Biochemist: The target is the tRNA threonylcarbamoyladenosine biosynthesis protein TsaE from Alphaproteobacteria.

Target sequence: MQKKNKENGIEFFVESEKDTELIARRLAKIVQKKDIVALSGDLGVGKTVFARAFINALPGALEEVLSPSFPILQIYERAKVEVYHFDFFRLEKPEDAFELGIEEAFGCAISLIEWPERLDFFLPKKSLEIEISFLGGVTERVIKMSGSKVWSKRIRNI

Starting antibody Fv, numbered sequentially along each chain: VH: EVQLVESGGGLVQPGGSLRLSCAASGFTVSRYEMHWVRQAPGKGLEWVASIDPLVSDTYYADSVKGRFTISADTSKNTAYLQMNSLRAEDTAVYYCARDHPIPAYERGISLEYWGQGTLVTVSS VL: DIQMTQSPSSLSASVGDRVTITCRASQSIDDYLAWYQQKPGKAPKLLIYSASSLQSGVPSRFSGSRSGTDFTLTISSLQPEDFATYYCQQYDDETNTLTFGQGTKVEIK

A model of the two together, with the target as the first chain:
């Protein structure tokens, strides 16, 4: 696994799911209530692997974590915070997200959002954006984290 | 159709208070960033305060910090600017404005819709 | 805080002239800059967002560009309705604050 620091984020060149899981666990160590983590990438790229490791790295009982493609939202209670795990793959209009509780999530919990582009404008500017991309090989990926200057400072040592 | 209508301006003595209202129509105020921008007579534009109700964040210019409070009331679809400890240099036309909807990959704030303004005069 | 220096403070021009207005940021602000037009007695009108993106309904003679911390609004062929005051506005994503330039009054020659 190779890390490159960028002006507004970090790129990781990963070789396996274990590398993806490690990055997710390191992020979980620094997140705070009301943080919004936007996770993008094609089907099968590793978003669920990231989500599972992220959620289970927060103190609490181990959970079986799947992308909630059909229910769109799954809530995980951690010891000191809730995680709202959204999958907007099936979201028809960005406005429909308000009926699914994004206001409550953004105000009170940690939000983990798959397919965040379906929110369009409603994805808050303060979100951490994570993109997972295929990199030539079968198991190789690029994980790109970017955000505001506040986030860039927070993630510098992941 | 998006409209913003400011009200609550008037004449007030130094040290006094006023509350400005920004009644919104054509959108739900709790889902958009709202801003107050002022313009002293014959002068340029000065940003005053912002609220992002969706994430419960507020921000203030240094010149008004501790004296002004921005808020929003979803039930009335209205944003407010509570102005306390008013000074002569607060004399201005106060505009409310709504953020331009920008996709996440085009980060920034720009003000697409503006009200007509309401005049606040702080004078003894 | 980020300072914005807008220049010139005023200019005189004729219909058909190419007009340029510049804003300089005291430090990097990425593309977080917008341009507004304001006519007397009216609220400002958004022209350009994200440094170079043309707002819907704004004529294509308006354009924005960036070189480092220098930002430029260009009117390729000035029209009678373009005589107004123009403001740049930056967004500081570290403090979530906005700052306007001092303004540029474009007057008929």
């Amino acid at each position: 696994m190779q890390k490159k620091n960028k002006e507004n984020g970090i790129e990781f060149f990963v070789e396996s799911e274990k590398d993806t899981e490690l990055i997710a666990r390191r992020l979980a160590k620094i997140v705070q209530k009301k943080d919004i983590v936007a996770l993008s990438g094609d089907l099968g790229v590793g978003k669920t692997v990231f989500a599972r490791a992220f959620i289970n790295a927060l103190p609490g009982a181990l959970e079986e974590v799947l992308s909630p493609s059909f229910p769109i939202l799954q809530i995980y209670e951690r010891a000191k915070v809730e995680v709202y795990h959204f999958d907007f793959f099936r979201l028809e209009k960005p406005e429909d997200a308000f009926e699914l509780g994004i206001e409550e999530a953004f105000g009170c919990a940690i939000s983990l959002i798959e397919w965040p582009e379906r929110l369009d404008f409603f994805l808050p500017k303060k979100s951490l954006e994570i993109e997972i991309s295929f990199l030539g090989g079968v198991t190789e990926r690029v994980i790109k984290m970017s955000g505001s200057k506040v986030w860039s400072k927070r993630i510098r040592n992941i | 159709e998006v409209q913003l209508v400011e009200s609550g301006g008037g004449l007030v003595q130094p040290g006094g208070s006023l509350r400005l209202s920004c009644a919104a129509s054509g959108f739900t105020v709790s889902r958009y960033e709202m801003h107050w921008v002022r313009q002293a007579p014959g002068k340029g534009l000065e940003w005053v305060a912002s609220i992002d109700p969706l994430v419960s964040d507020t921000y203030y210019a240094d010149s008004v910090k501790g004296r002004f409070t921005i808020s929003a009331d979803t039930s009335k679809n209205t944003a407010y600017l509570q102005m306390n400890s008013l000074r002569a240099e607060d004399t201005a036309v106060y505009y409310c404005a709504r953020d331009h909807p920008i996709p996440a990959y085009e980060r920034g704030i720009s003000l697409e819709y503006w009200g007509q303004g309401t005049l606040v005069t702080v004078s003894s | 805080d980020i300072q914005m220096t807008q220049s010139p403070s005023s200019l005189s021009a004729s219909v058909g002239d190419r007009v340029t207005i510049t804003c300089r940021a005291s430090q990097s602000i990425d593309d977080y800059l917008a341009w507004y037009q304001q006519k007397p007695g009216k609220a400002p009108k958004l022209l350009i967002y994200s440094a170079s993106s043309l707002q819907s309904g704004v004529p294509s003679r308006f354009s924005g560009s960036r070189s480092g911390t220098d930002f430029t609004l260009t009117i390729s062929s000035l029209q009678p309705e373009d005589f107004a005051t123009y403001y740049c506005q930056q967004y500081d994503d570290e403090t979530n604050t906005l700052t306007f330039g001092q303004g540029t009054k474009v007057e008929i020659k």

Structural biologist: Every structure and every change in binding here is computed, and none is measured.

Biochemist: With H: and L: marking the antibody's heavy and light chains, and target residues left unprefixed, what does H:R107H in CDR-H3 do?

Structural biologist: It is predicted to be damaging. Histidine is shorter than arginine and mostly uncharged, but neither design has a reliable placement on TsaE, so no contact explains the drop. The starting design remains the incumbent, our best so far.

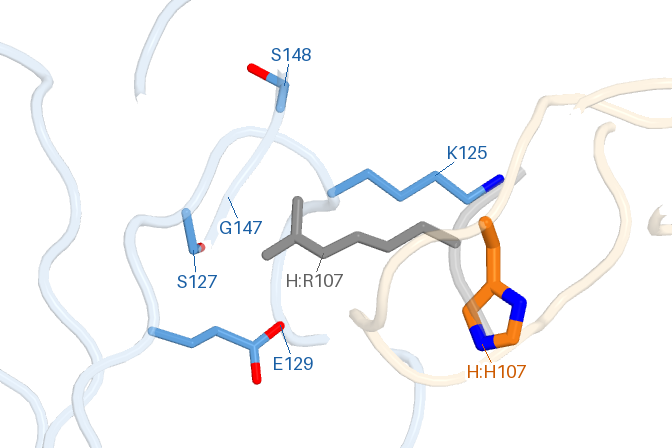
H:R107H with target residues K125, S127, E129, G147 and S148, showing the old side chain in gray, the new in orange and the target in blue. In every panel, a dashed line is a polar contact in that particular model; some don't hold up in repeat predictions, and the text doesn't count them.

Biochemist: And H:R107M, at the same position?

Structural biologist: That mutant ranks lower. Methionine keeps a long, flexible side chain but gives up the charge. The docking stays uncertain, and the arginine stays in.

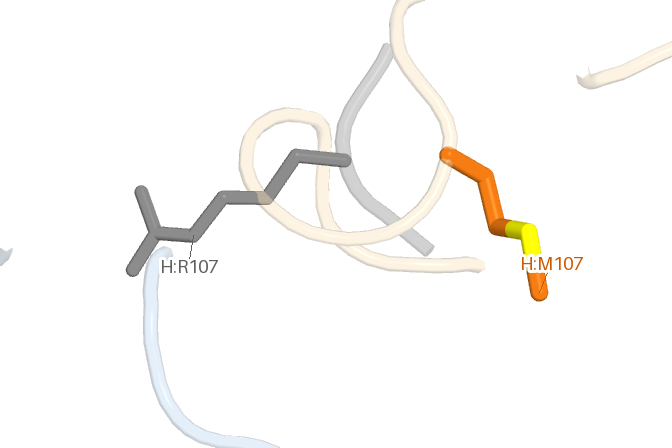
H:R107M, with the old binder overlaid on the new pose and no target residue close enough to draw.

Biochemist: What about H:Y32E in CDR-H1?

Structural biologist: The swap is expected to hurt. It trades a broad aromatic ring for a flexible acid, though without a trustworthy pose I can't say which property matters. The tyrosine is kept.

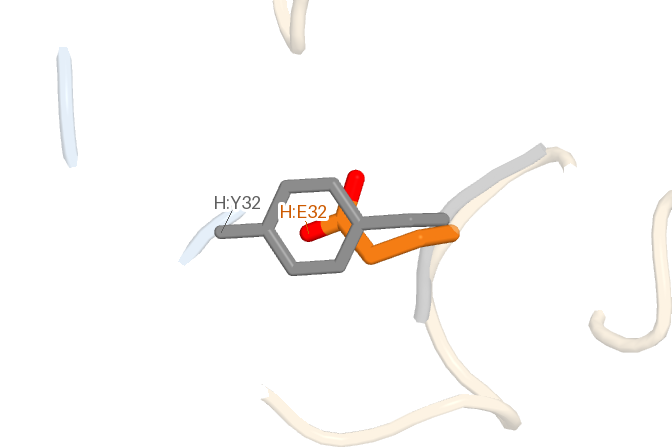
H:Y32E, with the old binder overlaid on the new pose and no target residue within drawing range.

Biochemist: How does H:R107Y fare?

Structural biologist: Predicted affinity decreases. Like histidine and methionine, tyrosine gives up arginine's dependable positive charge, which may be the common thread. That is only a guess while the binding mode is unresolved. The incumbent stands.

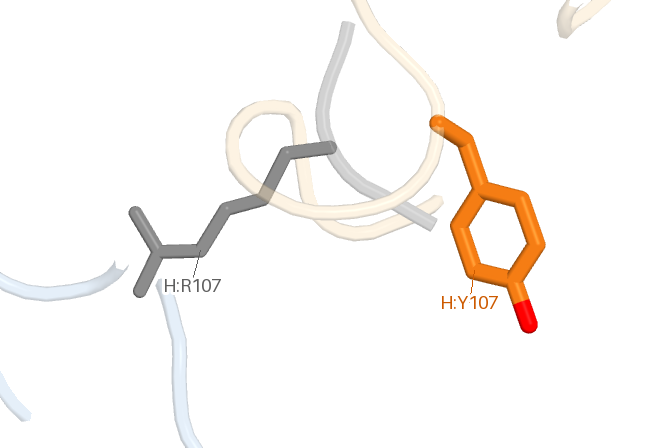
H:R107Y, with the old binder overlaid on the new pose and no target residue near enough to show.

Biochemist: What happens with H:D99S, at the base of CDR-H3?

Structural biologist: It is predicted to be tolerated, ranking about level with the incumbent. Serine removes a negative charge while staying small and polar. The antibody still has no settled position, and the swap is not carried forward.

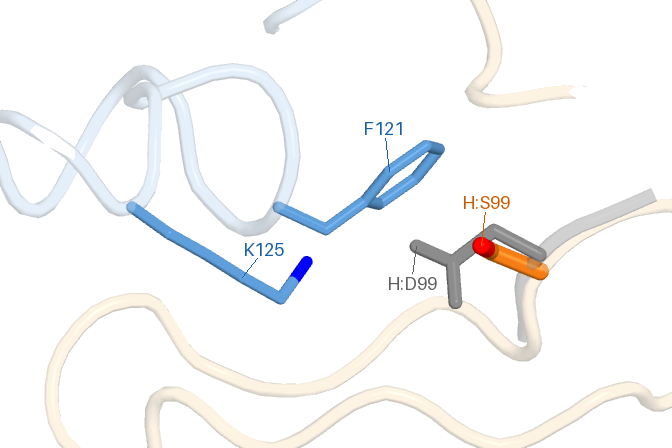
H:D99S with target residues F121 and K125.

Biochemist: And H:P101W, further along that loop?

Structural biologist: This one ranks lower. Proline restrains the backbone, while tryptophan frees it and adds considerable bulk. Either could disturb the loop, but there are no dependable contacts to check, and the proline remains.

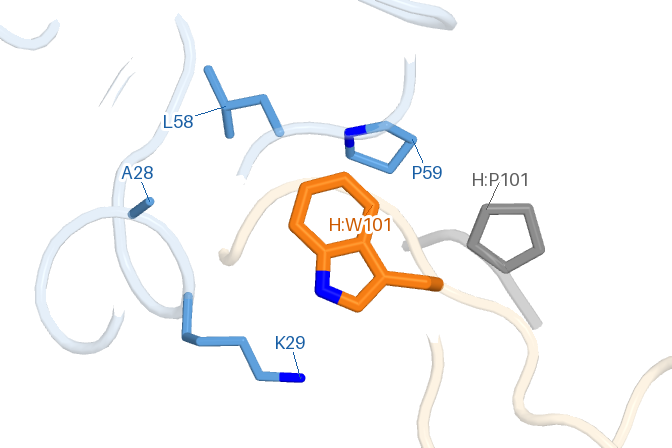
H:P101W with target residues A28, K29, L58 and P59, and the old binder overlaid on the new pose.

Biochemist: On the light chain, what does L:D93L in CDR-L3 do?

Structural biologist: It is predicted to be damaging. Leucine branches like aspartate but has no charge or side-chain hydrogen bonding. Neither version docks convincingly, so the cause is open. We keep the aspartate.

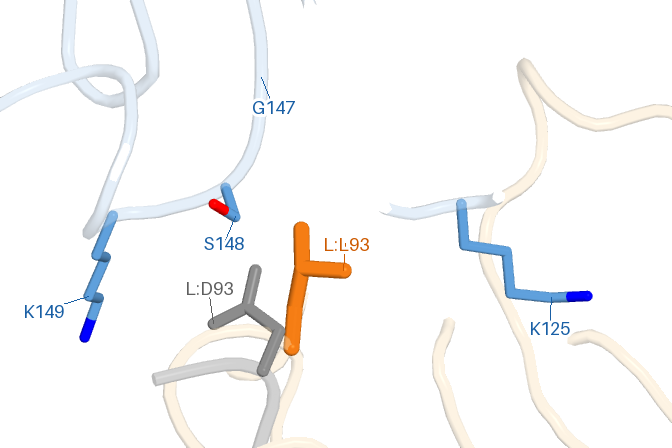
L:D93L with target residues K125, G147, S148 and K149.

Biochemist: How about H:I102P in CDR-H3?

Structural biologist: Predicted affinity falls. The swap makes a run of prolines with H:P101 and H:P103, which might lock the loop in an unsuitable shape. The poses are too uncertain to confirm that, and the mutant is dropped.

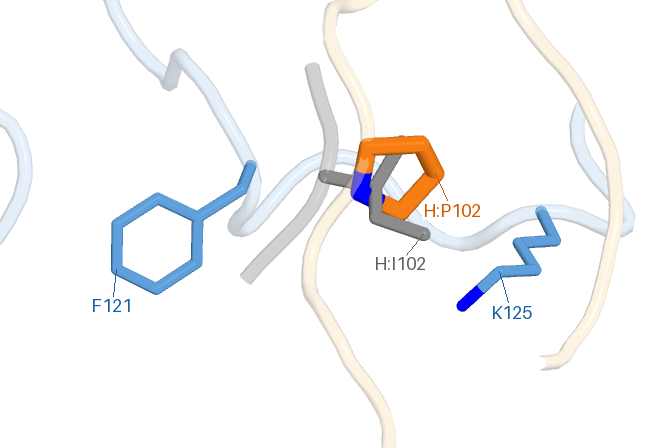
H:I102P with target residues F121 and K125.

Biochemist: What does L:D92Q do in CDR-L3?

Structural biologist: It is expected to hurt. Glutamine is longer than aspartate and neutral, but I have no credible interface, before or after, to connect that to. The starting design is still the incumbent.

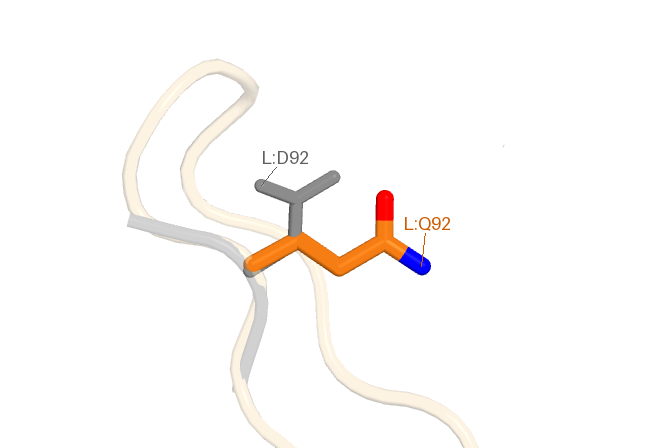
L:D92Q, with the old binder overlaid on the new pose and no target residue close enough to draw.

Biochemist: What about H:Y105F in CDR-H3?

Structural biologist: Predicted affinity increases greatly, and this mutant becomes the incumbent. With tyrosine there is no reliable pose. With phenylalanine the antibody settles into place, the ring resting against P116 and E117 in a helix, L123 in a loop and E129 in a strand. Only a hydroxyl has gone. My inference is that the ring suits the nonpolar surfaces of proline, leucine and the glutamate stems, while the hydroxyl lacks room or is costly to bury.

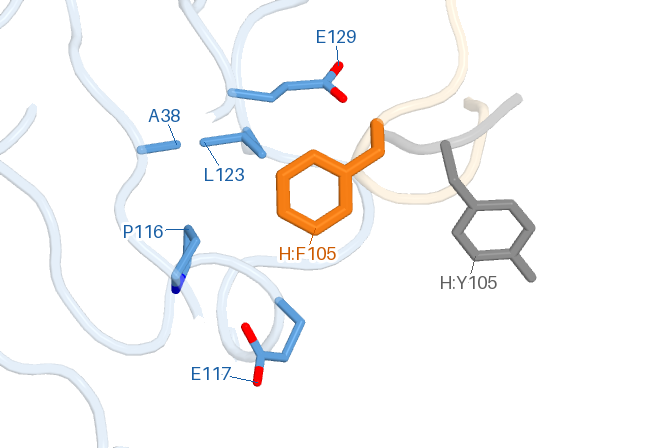
H:Y105F with target residues A38, P116, E117, L123 and E129.

Biochemist: On that background, what does H:V55T in CDR-H2 do?

Structural biologist: It is predicted to be severely damaging. The valine nestles against F106, P124 and K126, and its backbone hydrogen-bonds to K34. With threonine the pose is no longer reliable. The two side chains have nearly the same shape, so the likely problem is a hydroxyl replacing a methyl on a greasy patch. Valine stays.

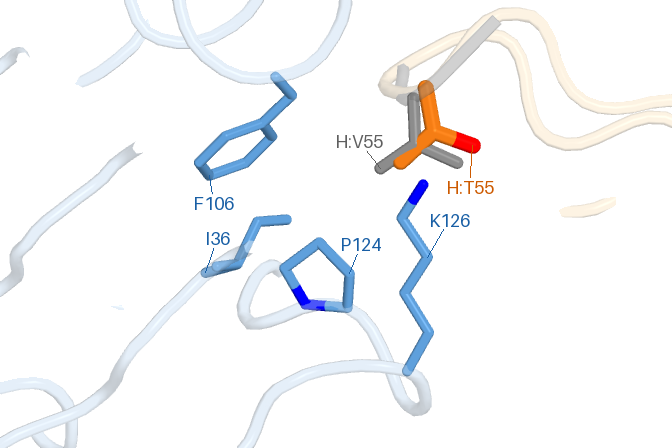
H:V55T with target residues I36, F106, P124 and K126.

Biochemist: And next door, H:S56G?

Structural biologist: The mutant ranks lower. The serine's backbone hydrogen-bonds to K34, whereas glycine only grazes that lysine. Glycine has the same backbone groups, so I suspect its extra flexibility lets the loop drift out of position. We retain the serine.

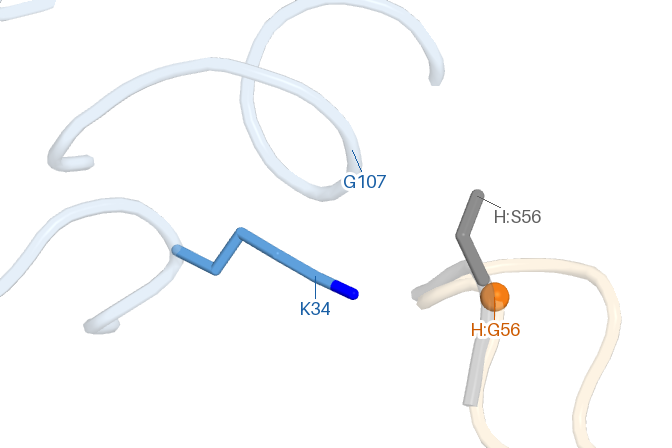
H:S56G with target residues K34 and G107.

Biochemist: How does H:R107K fare?

Structural biologist: Predicted affinity decreases sharply. Arginine lies along the target loop at G147 and S148, while lysine keeps only G147. Elsewhere, the hydrogen bond from the L:S28 backbone to K149 disappears. So positive charge alone is not enough. Since histidine, methionine and tyrosine also rank lower, on the starting background, arginine's reach and flat guanidinium group probably matter. The incumbent is unchanged.

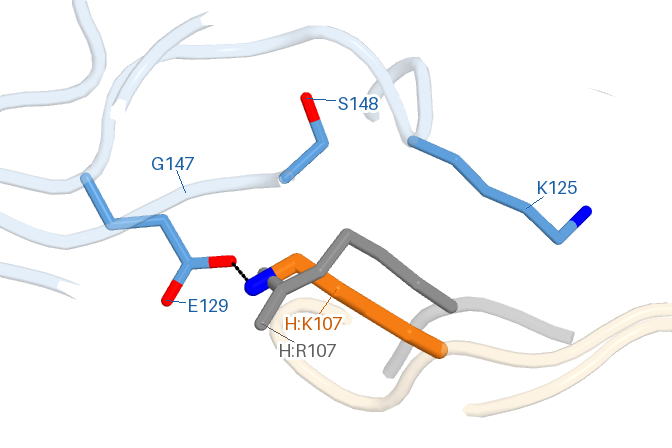
H:R107K with target residues K125, E129, G147 and S148.

Biochemist: What happens with H:I102L?

Structural biologist: It is predicted to be advantageous, and it is carried forward. Isoleucine leans on K125, while leucine only brushes D120 and F121, so the contacts don't explain the gain. Isoleucine branches close to the backbone and proline, which ranks lower here, ties it down, so perhaps leucine lets the loop sit more easily.

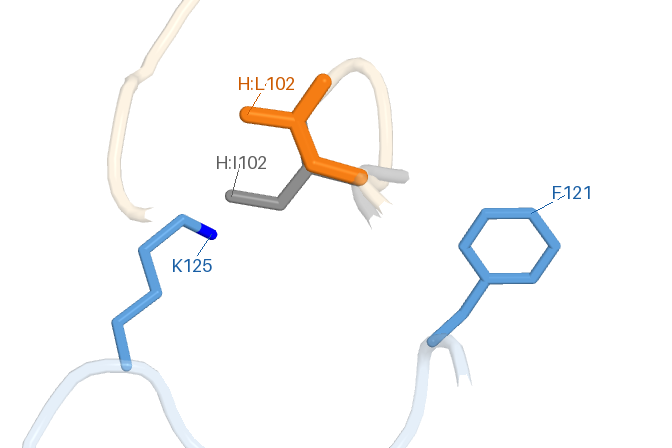
H:I102L with target residues F121 and K125.

Biochemist: And H:D52Y in CDR-H2?

Structural biologist: The swap is expected to help, and this mutant takes over as incumbent. Aspartate makes no consistent contact, whereas tyrosine just reaches F122 and P124. H:F105 also regains its contact with E117. An aromatic ring plausibly suits that nonpolar stretch better than an acid, although the touch is too light to be a full explanation.

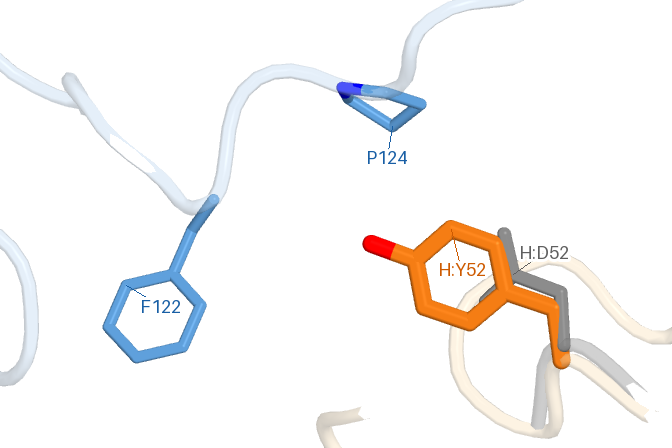
H:D52Y with target residues F122 and P124.

Biochemist: Which design comes out best overall?

Structural biologist: The one carrying H:Y105F, H:I102L and H:D52Y. It ranks far higher than the start, and its interface is predicted with confidence.

Final sequence: VH: EVQLVESGGGLVQPGGSLRLSCAASGFTVSRYEMHWVRQAPGKGLEWVASIYPLVSDTYYADSVKGRFTISADTSKNTAYLQMNSLRAEDTAVYYCARDHPLPAFERGISLEYWGQGTLVTVSS VL: DIQMTQSPSSLSASVGDRVTITCRASQSIDDYLAWYQQKPGKAPKLLIYSASSLQSGVPSRFSGSRSGTDFTLTISSLQPEDFATYYCQQYDDETNTLTFGQGTKVEIK

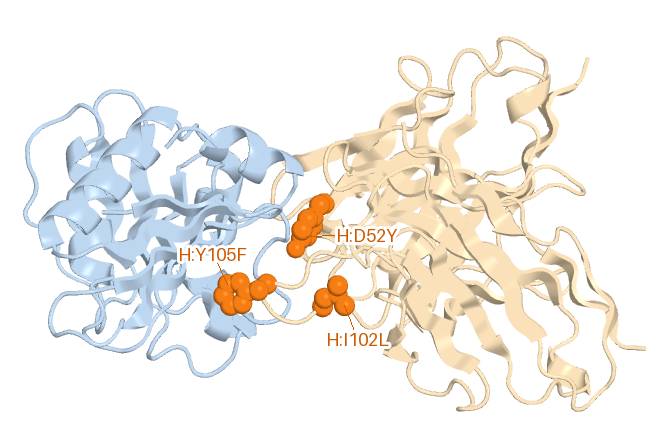
The whole final complex, with the target in pale blue, the binder in pale orange and the side chains that differ from the start as orange spheres.

Biochemist: So what does this target want from a binder?

Structural biologist: The predictions favor nonpolar side chains at two sites. One is phenylalanine at H:105, against P116, E117, L123 and E129. The other is valine at H:55, against F106, P124 and K126, with H:L54 also meeting F106. Between them, the target loop from D120 to K126 is well covered. H:P101 and H:P103 rest on F121, H:Y32 rests on F122, and H:A104 forms a backbone-to-backbone hydrogen bond with D120. Leucine at H:102 and tyrosine at H:52 are preferred despite their light contacts.

Around this core, the model favors complementary charges. H:R107 lies along K125, G147 and S148 and, in the final design, forms a salt bridge with E129. Acids meet the target's lysines: H:D57 pairs with K34 and K126, L:E94 with K153, and H:D99 with K125, though serine is tolerated at H:99 in the starting design. The backbones of H:V55 and H:S56 hydrogen-bond to K34, while L:S28 and L:D93 hydrogen-bond to K149.

The predictions argue most strongly against a hydroxyl at H:105 or H:55 and against lysine at H:107. They also disfavor glycine at H:56. With less structural support, they discourage the other replacements tried at H:107, proline at H:102, tryptophan at H:101, glutamate at H:32, and losing the aspartates at L:92 and L:93.